The target was the polyhydroxyalkanoic acid system protein (PHA_gran_rgn) from Roseimaritima.

Target sequence: MPAFKAAVPHHLSAEEAKQRVDSLMQSIDQKYPGMVTNLNSEWNGNVLSLAFTVYGFNIKSNMKVEDKKVDIDGNIPLAALPFKGRIQETISEKLKELLA

Starting minibinder: DSEEAAEAMMEIFEAFEKFFRKVASGDEDADEAFEKVMRAMSKFVSPERLRKMRRALRRLMEDFREGRLDPDELYFLMLLIFLAALARAQRRQ

In silico complex, binder last:
Amino acid sequence: MPAFKAAVPHHLSAEEAKQRVDSLMQSIDQKYPGMVTNLNSEWNGNVLSLAFTVYGFNIKSNMKVEDKKVDIDGNIPLAALPFKGRIQETISEKLKELLA
Amino acid sequence: DSEEAAEAMMEIFEAFEKFFRKVASGDEDADEAFEKVMRAMSKFVSPERLRKMRRALRRLMEDFREGRLDPDELYFLMLLIFLAALARAQRRQ
Repeated sequence: MPAFKAAVPHHLSAEEAKQRVDSLMQSIDQKYPGMVTNLNSEWNGNVLSLAFTVYGFNIKSNMKVEDKKVDIDGNIPLAALPFKGRIQETISEKLKELLA
Repeated sequence: DSEEAAEAMMEIFEAFEKFFRKVASGDEDADEAFEKVMRAMSKFVSPERLRKMRRALRRLMEDFREGRLDPDELYFLMLLIFLAALARAQRRQ
């Protein structure tokens, strides 16, 4: 059961970081019309559950937002194991941009 | 066997990276790279999933070529499509 994990430091409080994430979630339909659809986001404490569709493919992920740090993890299909490094790099880069 | 499986997985990754580069640069060989990716993927996904992937990637390429996506967005969305296509679908929430 391979997994990826990205942990990104930031200089915000958890509350501020959650607001940045919420703002992004609210803008996605306008930014990516027809490309990213069926977005569902749900907070349970500091953990955000995300589910959405990218060009017809379903994606699910969890993100834990804390003071000074965000953790995101997920499962990688075995056939995608060579992609693990790219997944972690790409996610880390996007989160750093969001939380700068 | 396990060596063949590992080679097939690496073939997908290498084909994916080449396909991205061809699309991002506007190379006319992007269609050839696309077919190589589809051939590599066919070892791991059903024909039905492969057809869905073909439609998704053609639409993704069109969105990029029309200026609706930049190269970083192209890469990230393409990566998500590949990961989802290789995963076993079973989600409802």

All structures and effects on binding described here were computed rather than measured.

The first step combined the binder mutations F16T, K52L and R59F, and the calculation strongly disfavored it. F16 in helix 1 had rested on target F83, while K52 and R59 in helix 3 had hydrogen-bonded to the target backbone at G56 and G34. Neither leucine nor phenylalanine can supply such a bond, but the variant could not be placed reliably, and no single cause could be identified.

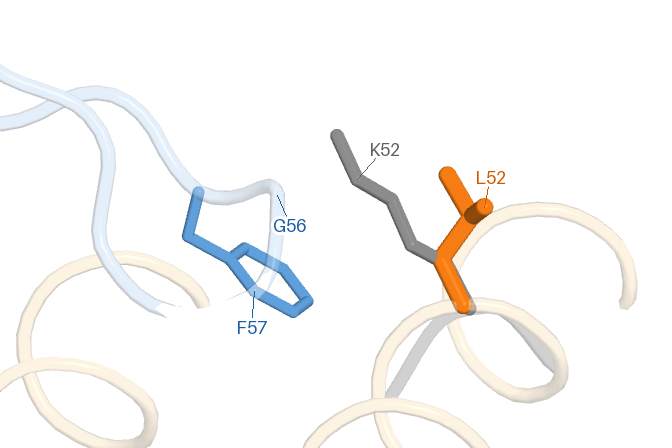
K52L overlaid on the earlier pose near target G56 and F57, with the old side chain gray, the new one orange and target residues blue. Dashes in these pictures mark polar contacts in a single prediction; only those that persist from model to model count as bonds in the text.

L86Y, in helix 4, ranked far worse than the starting design. The leucine had fitted against target loop residues P77, A79 and A80. With tyrosine no dependable pose emerged, suggesting that this loop had little room for a large ring.

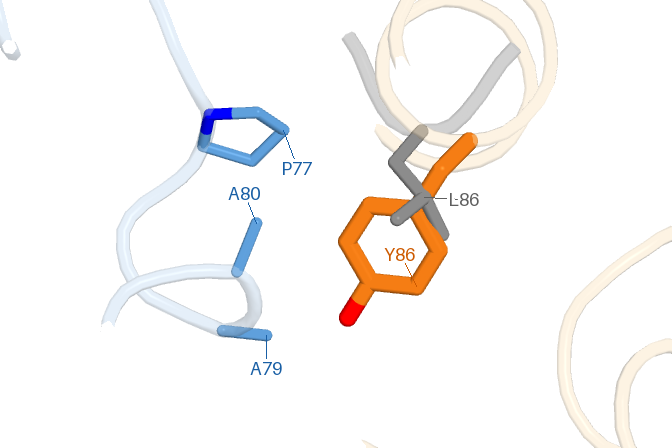
L86Y beside target P77, A79 and A80.

The predicted effect of F76L, also in helix 4, was negative. Leucine still reached target T90, but binder I12, F44 and D63 lost their packing against target F83, A79 and Y55, respectively. The larger ring may have helped seat the binder as a whole.

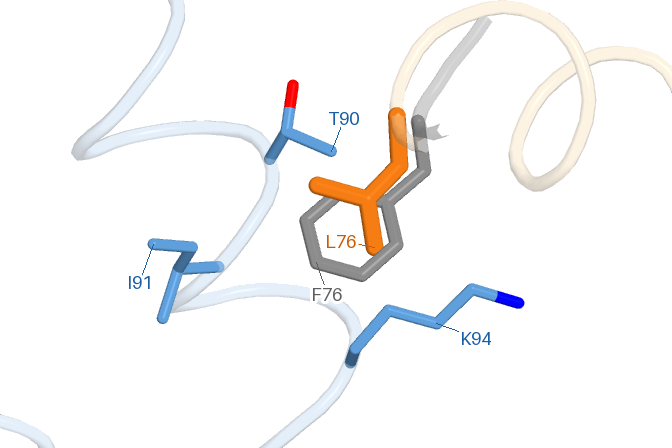
F76L with target T90, I91 and K94.

The loop mutation R68F was inferior by the score. Both side chains lay against target M35, so the ring found no new partner, and binder L77 and I81 lost touch with target V54.

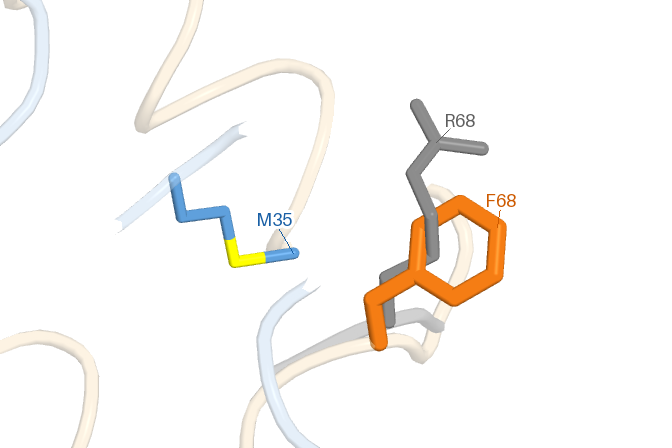
R68F next to target M35.

Together, M9A, L60I and R91A ranked worse. In helix 1, A9 kept target A79 and P82 but no longer reached L78. Binder I60 still met target Y55, and position 91 had no stable target contact in either form. Reduced packing was a plausible cost, though the mutations were not separated.

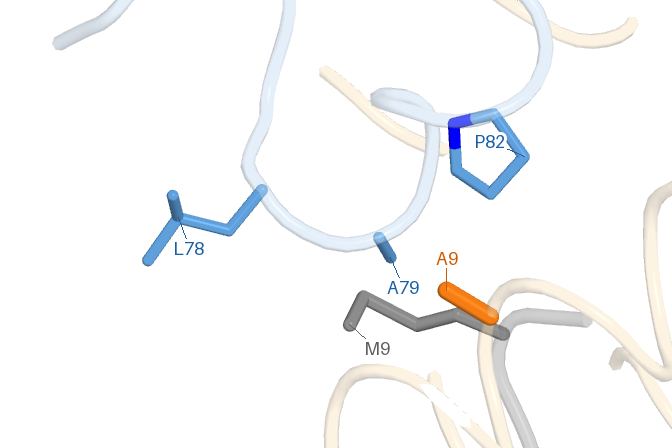
M9A with target L78, A79 and P82.

The calculation disfavored M53I with R68M. Position 53 in helix 3 stayed on target F57 and position 68 on target M35, while binder L77 parted from target V54. These small changes did not clearly explain the result.

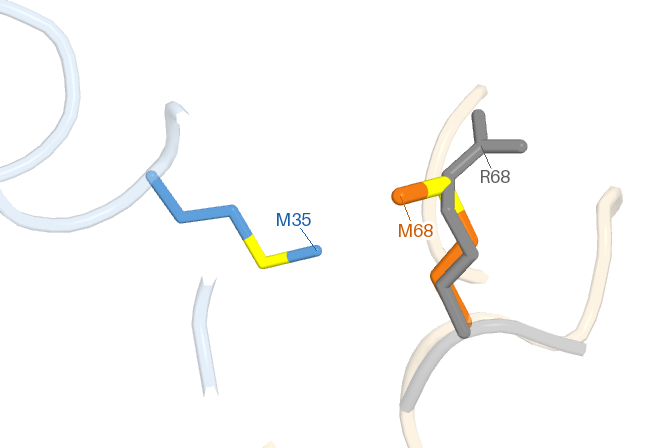
R68M next to target M35.

R49F and A56I, both in helix 3, had a strongly negative predicted effect. A56 had sat against target F57, which R49 only grazed. The binder now shifted, bringing F49 onto target Y55 and I56 onto target Y32, M35 and Y55, while helix 1 lost contacts with target P82. The original pose probably could not accommodate the new side chains.

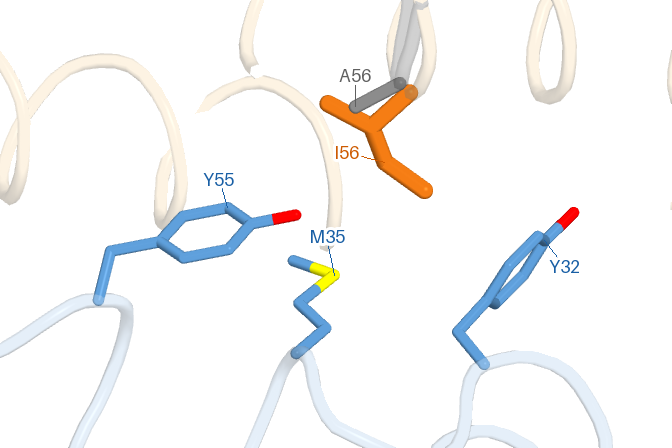
A56I near target Y32, M35 and Y55, with the old binder overlaid on the new pose.

L60N was far inferior by the score. This helix 3 leucine had lain against target Y55, and the variant had no reliable placement. Asparagine is similar in size but polar, so the tyrosine ring appeared to need a nonpolar neighbor here.

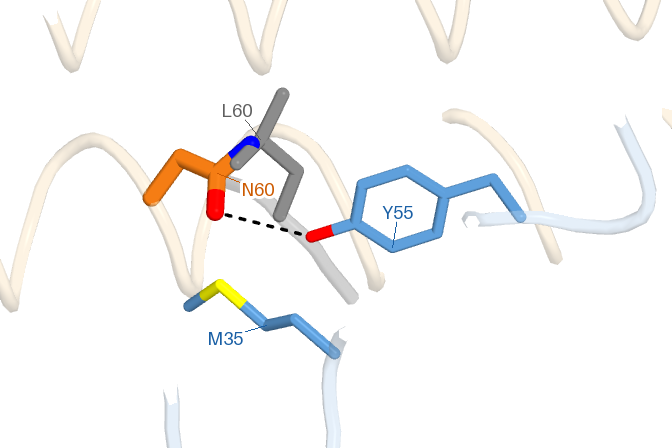
L60N with target M35 and Y55.

The next step, I81V in helix 4, ranked far worse. Valine retained target Y55 and F57 but lost V54, as did binder L77, and binder D72 came near the like-charged target E97. Removing a single methylene group seemed enough to loosen this hydrophobic patch.

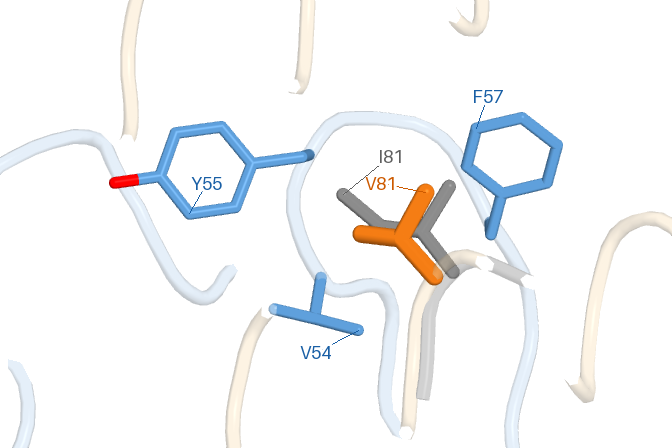
I81V with target V54, Y55 and F57.

K52F with L79I was strongly disfavored. K52 had hydrogen-bonded to the backbone of target G56, and L79 in helix 4 had contacted target F83 and I87. Either the loss of the lysine amine or β-branching in the helix could have mattered, but there was no trustworthy pose to examine.

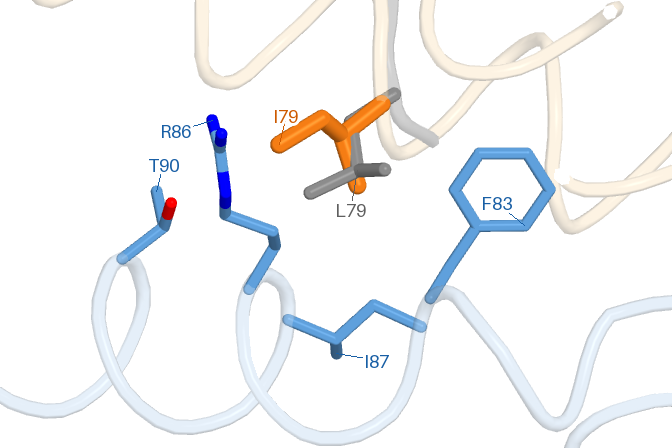
L79I among target F83, R86, I87 and T90.

A6M with R49E ranked better and became the best design so far. Position 6 in helix 1 made no lasting target contact before or after, and position 49 still only brushed target F57. The contacts did not explain the gain.

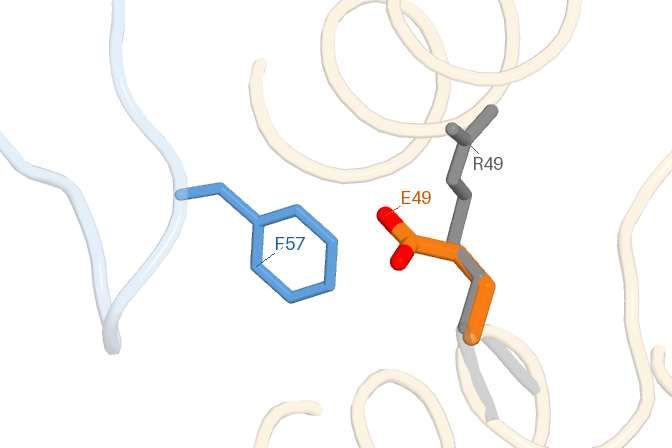
R49E near target F57.

On this new background, F13Y, D72I and A89L were far inferior by the score. The pose moved, and Y13 in helix 1 kept target F83 and R86 but lost P82. In helix 4, D72 had only skimmed target K94, whereas I72 lay on target E97 and L98; L89 found no steady partner. The new hydrophobic contact may have drawn the binder out of position.

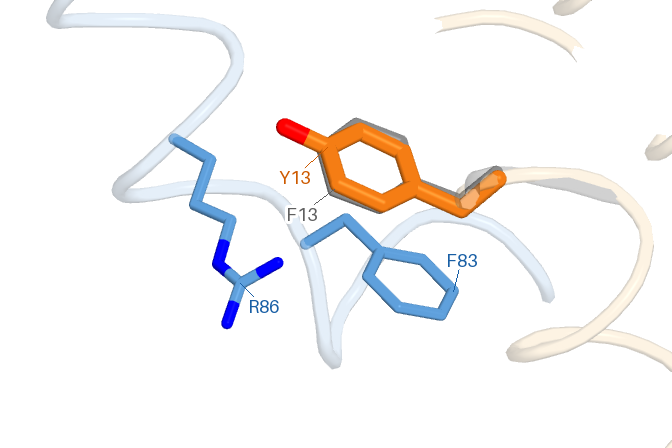
F13Y near target F83 and R86, with the old binder overlaid on the new pose.

The calculation favored I12L, F13Y and M53F, and all three were carried forward. Each kept its target partners: F83 for L12, P82, F83 and R86 for Y13, and F57 for F53. Binder F76, L79 and F82 gained contacts with target K94, T90 and F83, respectively, although some other contacts lapsed. Tyrosine at 13 was thus tolerated, suggesting that the previous result had depended on its companions.

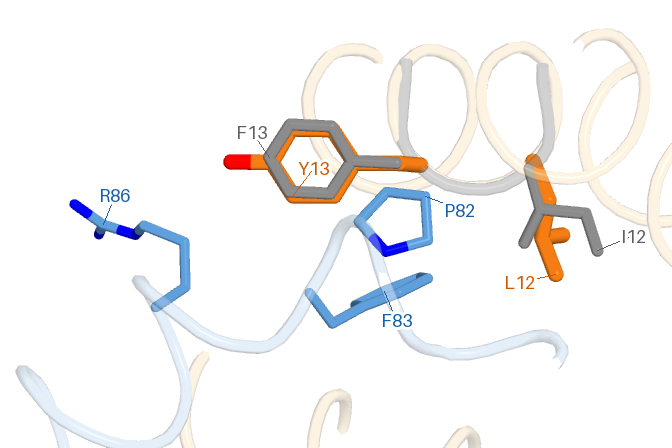
F13Y and I12L with target P82, F83 and R86.

M6L with Y75D ranked worse than the best design so far. Position 6 remained without a steady contact. In helix 4, D75 replaced a glancing contact with a salt bridge to target R86, but binder Y13 lost its packing on that arginine. The new charge pair may not have repaid that loss.

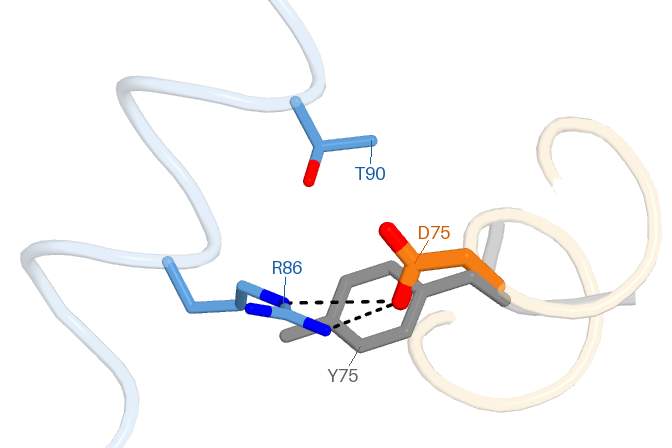
Y75D with target R86 and T90.

E73D, near the start of helix 4, had a positive predicted effect and was retained. Aspartate preserved the hydrogen bond and packing with target Y32 and added salt bridges to target K31 and K94. Binder D70 also engaged target K31 and Y32. The shorter side chain apparently placed its charge better between the lysines, outweighing some lost packing elsewhere.

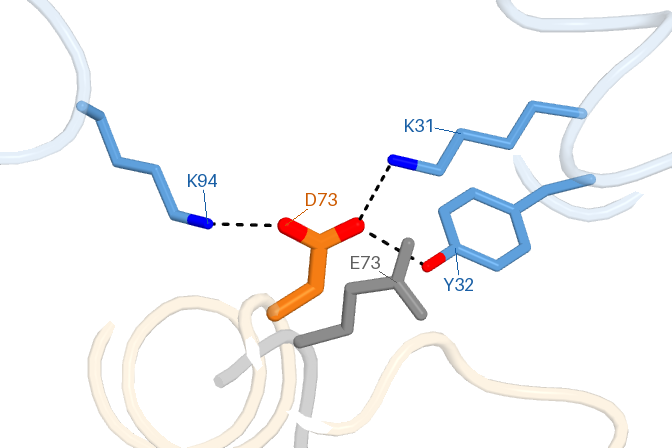
E73D with target K31, Y32 and K94.

Added to that design, E17L and L83V were inferior by the score. L17 in helix 1 gave up the salt bridge to target R86, while V83 in helix 4 kept target I87 and gained P77. The missing charge pair was a likely cost, although binder F53 also lost target F57.

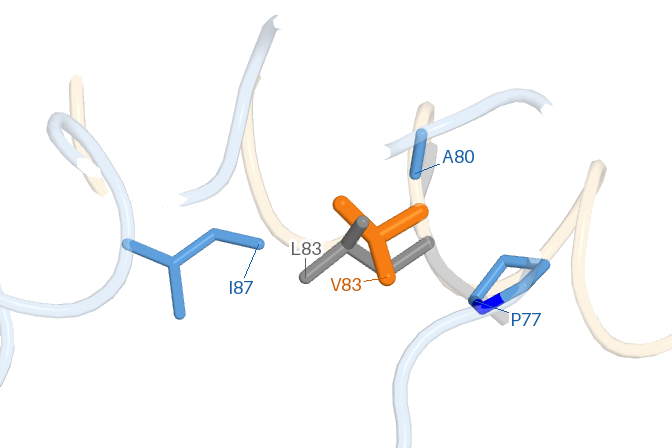
L83V with target P77, A80 and I87.

M9A with L77K was strongly disfavored by the calculation. A9 kept target A79 and P82. In helix 4, L77 had lightly touched target M35 and V54, whereas K77 lay against target Y32 and M35, and binder K52 and F53 came away from target F57. A charge beside this nonpolar patch may have disturbed the fit.

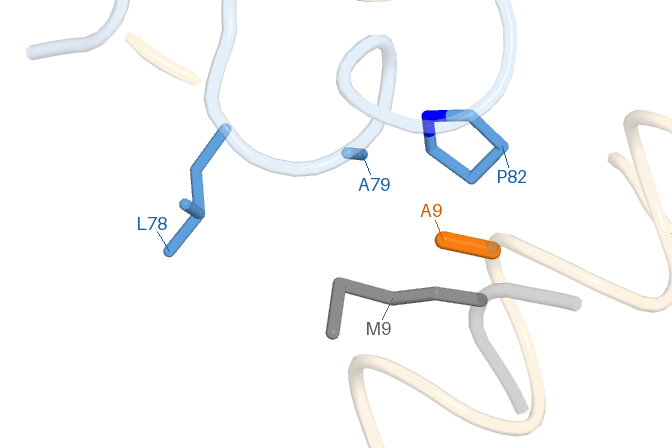
M9A beside target L78, A79 and P82.

A56H, L60I and F76L together ranked far worse. All three positions kept their partners, and H56 added a hydrogen bond to the backbone of target Y55. However, binder K52 lost its hold on target G56 and F57. Crowding at 56 was one possible cause, but L60I and F76L had each appeared in disfavored variants too.

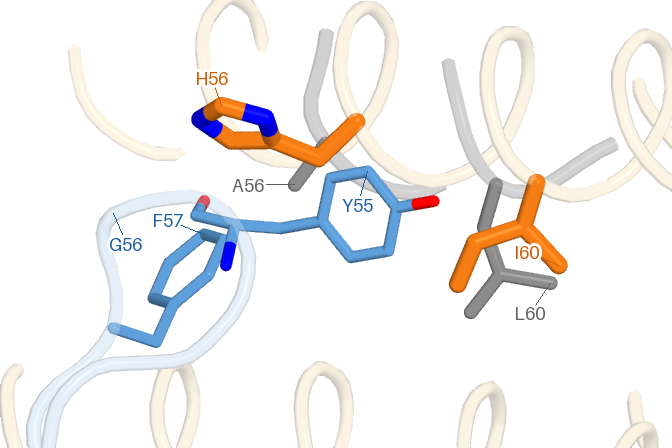
A56H and L60I with target Y55, G56 and F57.

The best design overall carried A6M, I12L, F13Y, R49E, M53F and E73D. It ranked far better than the start, and its interface was predicted with confidence.

Final sequence: DSEEAMEAMMELYEAFEKFFRKVASGDEDADEAFEKVMRAMSKFVSPEELRKFRRALRRLMEDFREGRLDPDDLYFLMLLIFLAALARAQRRQ

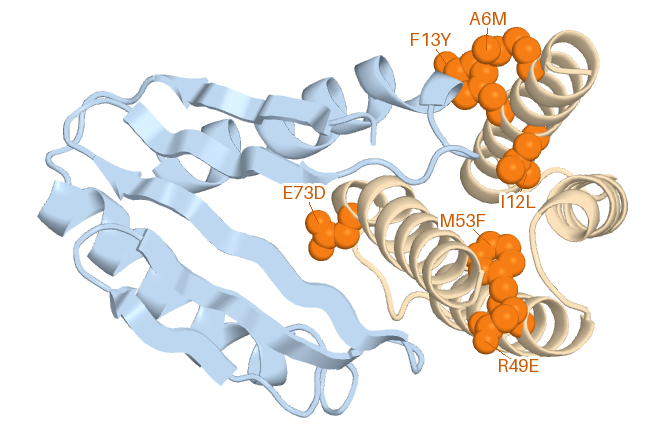
The final complex, with the target pale blue, the binder pale orange and side chains that differ from the start as orange spheres.

The predictions favored a binder that fitted closely over two largely hydrophobic regions of the target. Target Y55 and F57 were covered by binder F53, L60 and I81, with small alanines at 56, 84 and 85. The target stretch from P77 to T90 was met by nonpolar or aromatic side chains, including binder M9, Y13, F16, F76, L79, L83 and L86. Single mutations gave the clearest support to leucine at 60 and 86, isoleucine at 81 and phenylalanine at 76.

Around these regions, the favored design made specific polar contacts. The best supported was a short acidic side chain at binder 73, between target K31 and K94 and hydrogen-bonded to target Y32. Binder E17 paired with target R86, binder D63 bonded to target Y55, and binder K52 bonded to the backbone of target G56, though none was tested alone.

The calculation argued against a polar residue at binder 60, a smaller one at 76 or 81, and a bulky ring at 68 or 86. Less directly, it discouraged enlarging 56 or placing a charge at 77. Even a new salt bridge or hydrogen bond did not ensure better predicted binding when the surrounding fit changed with it.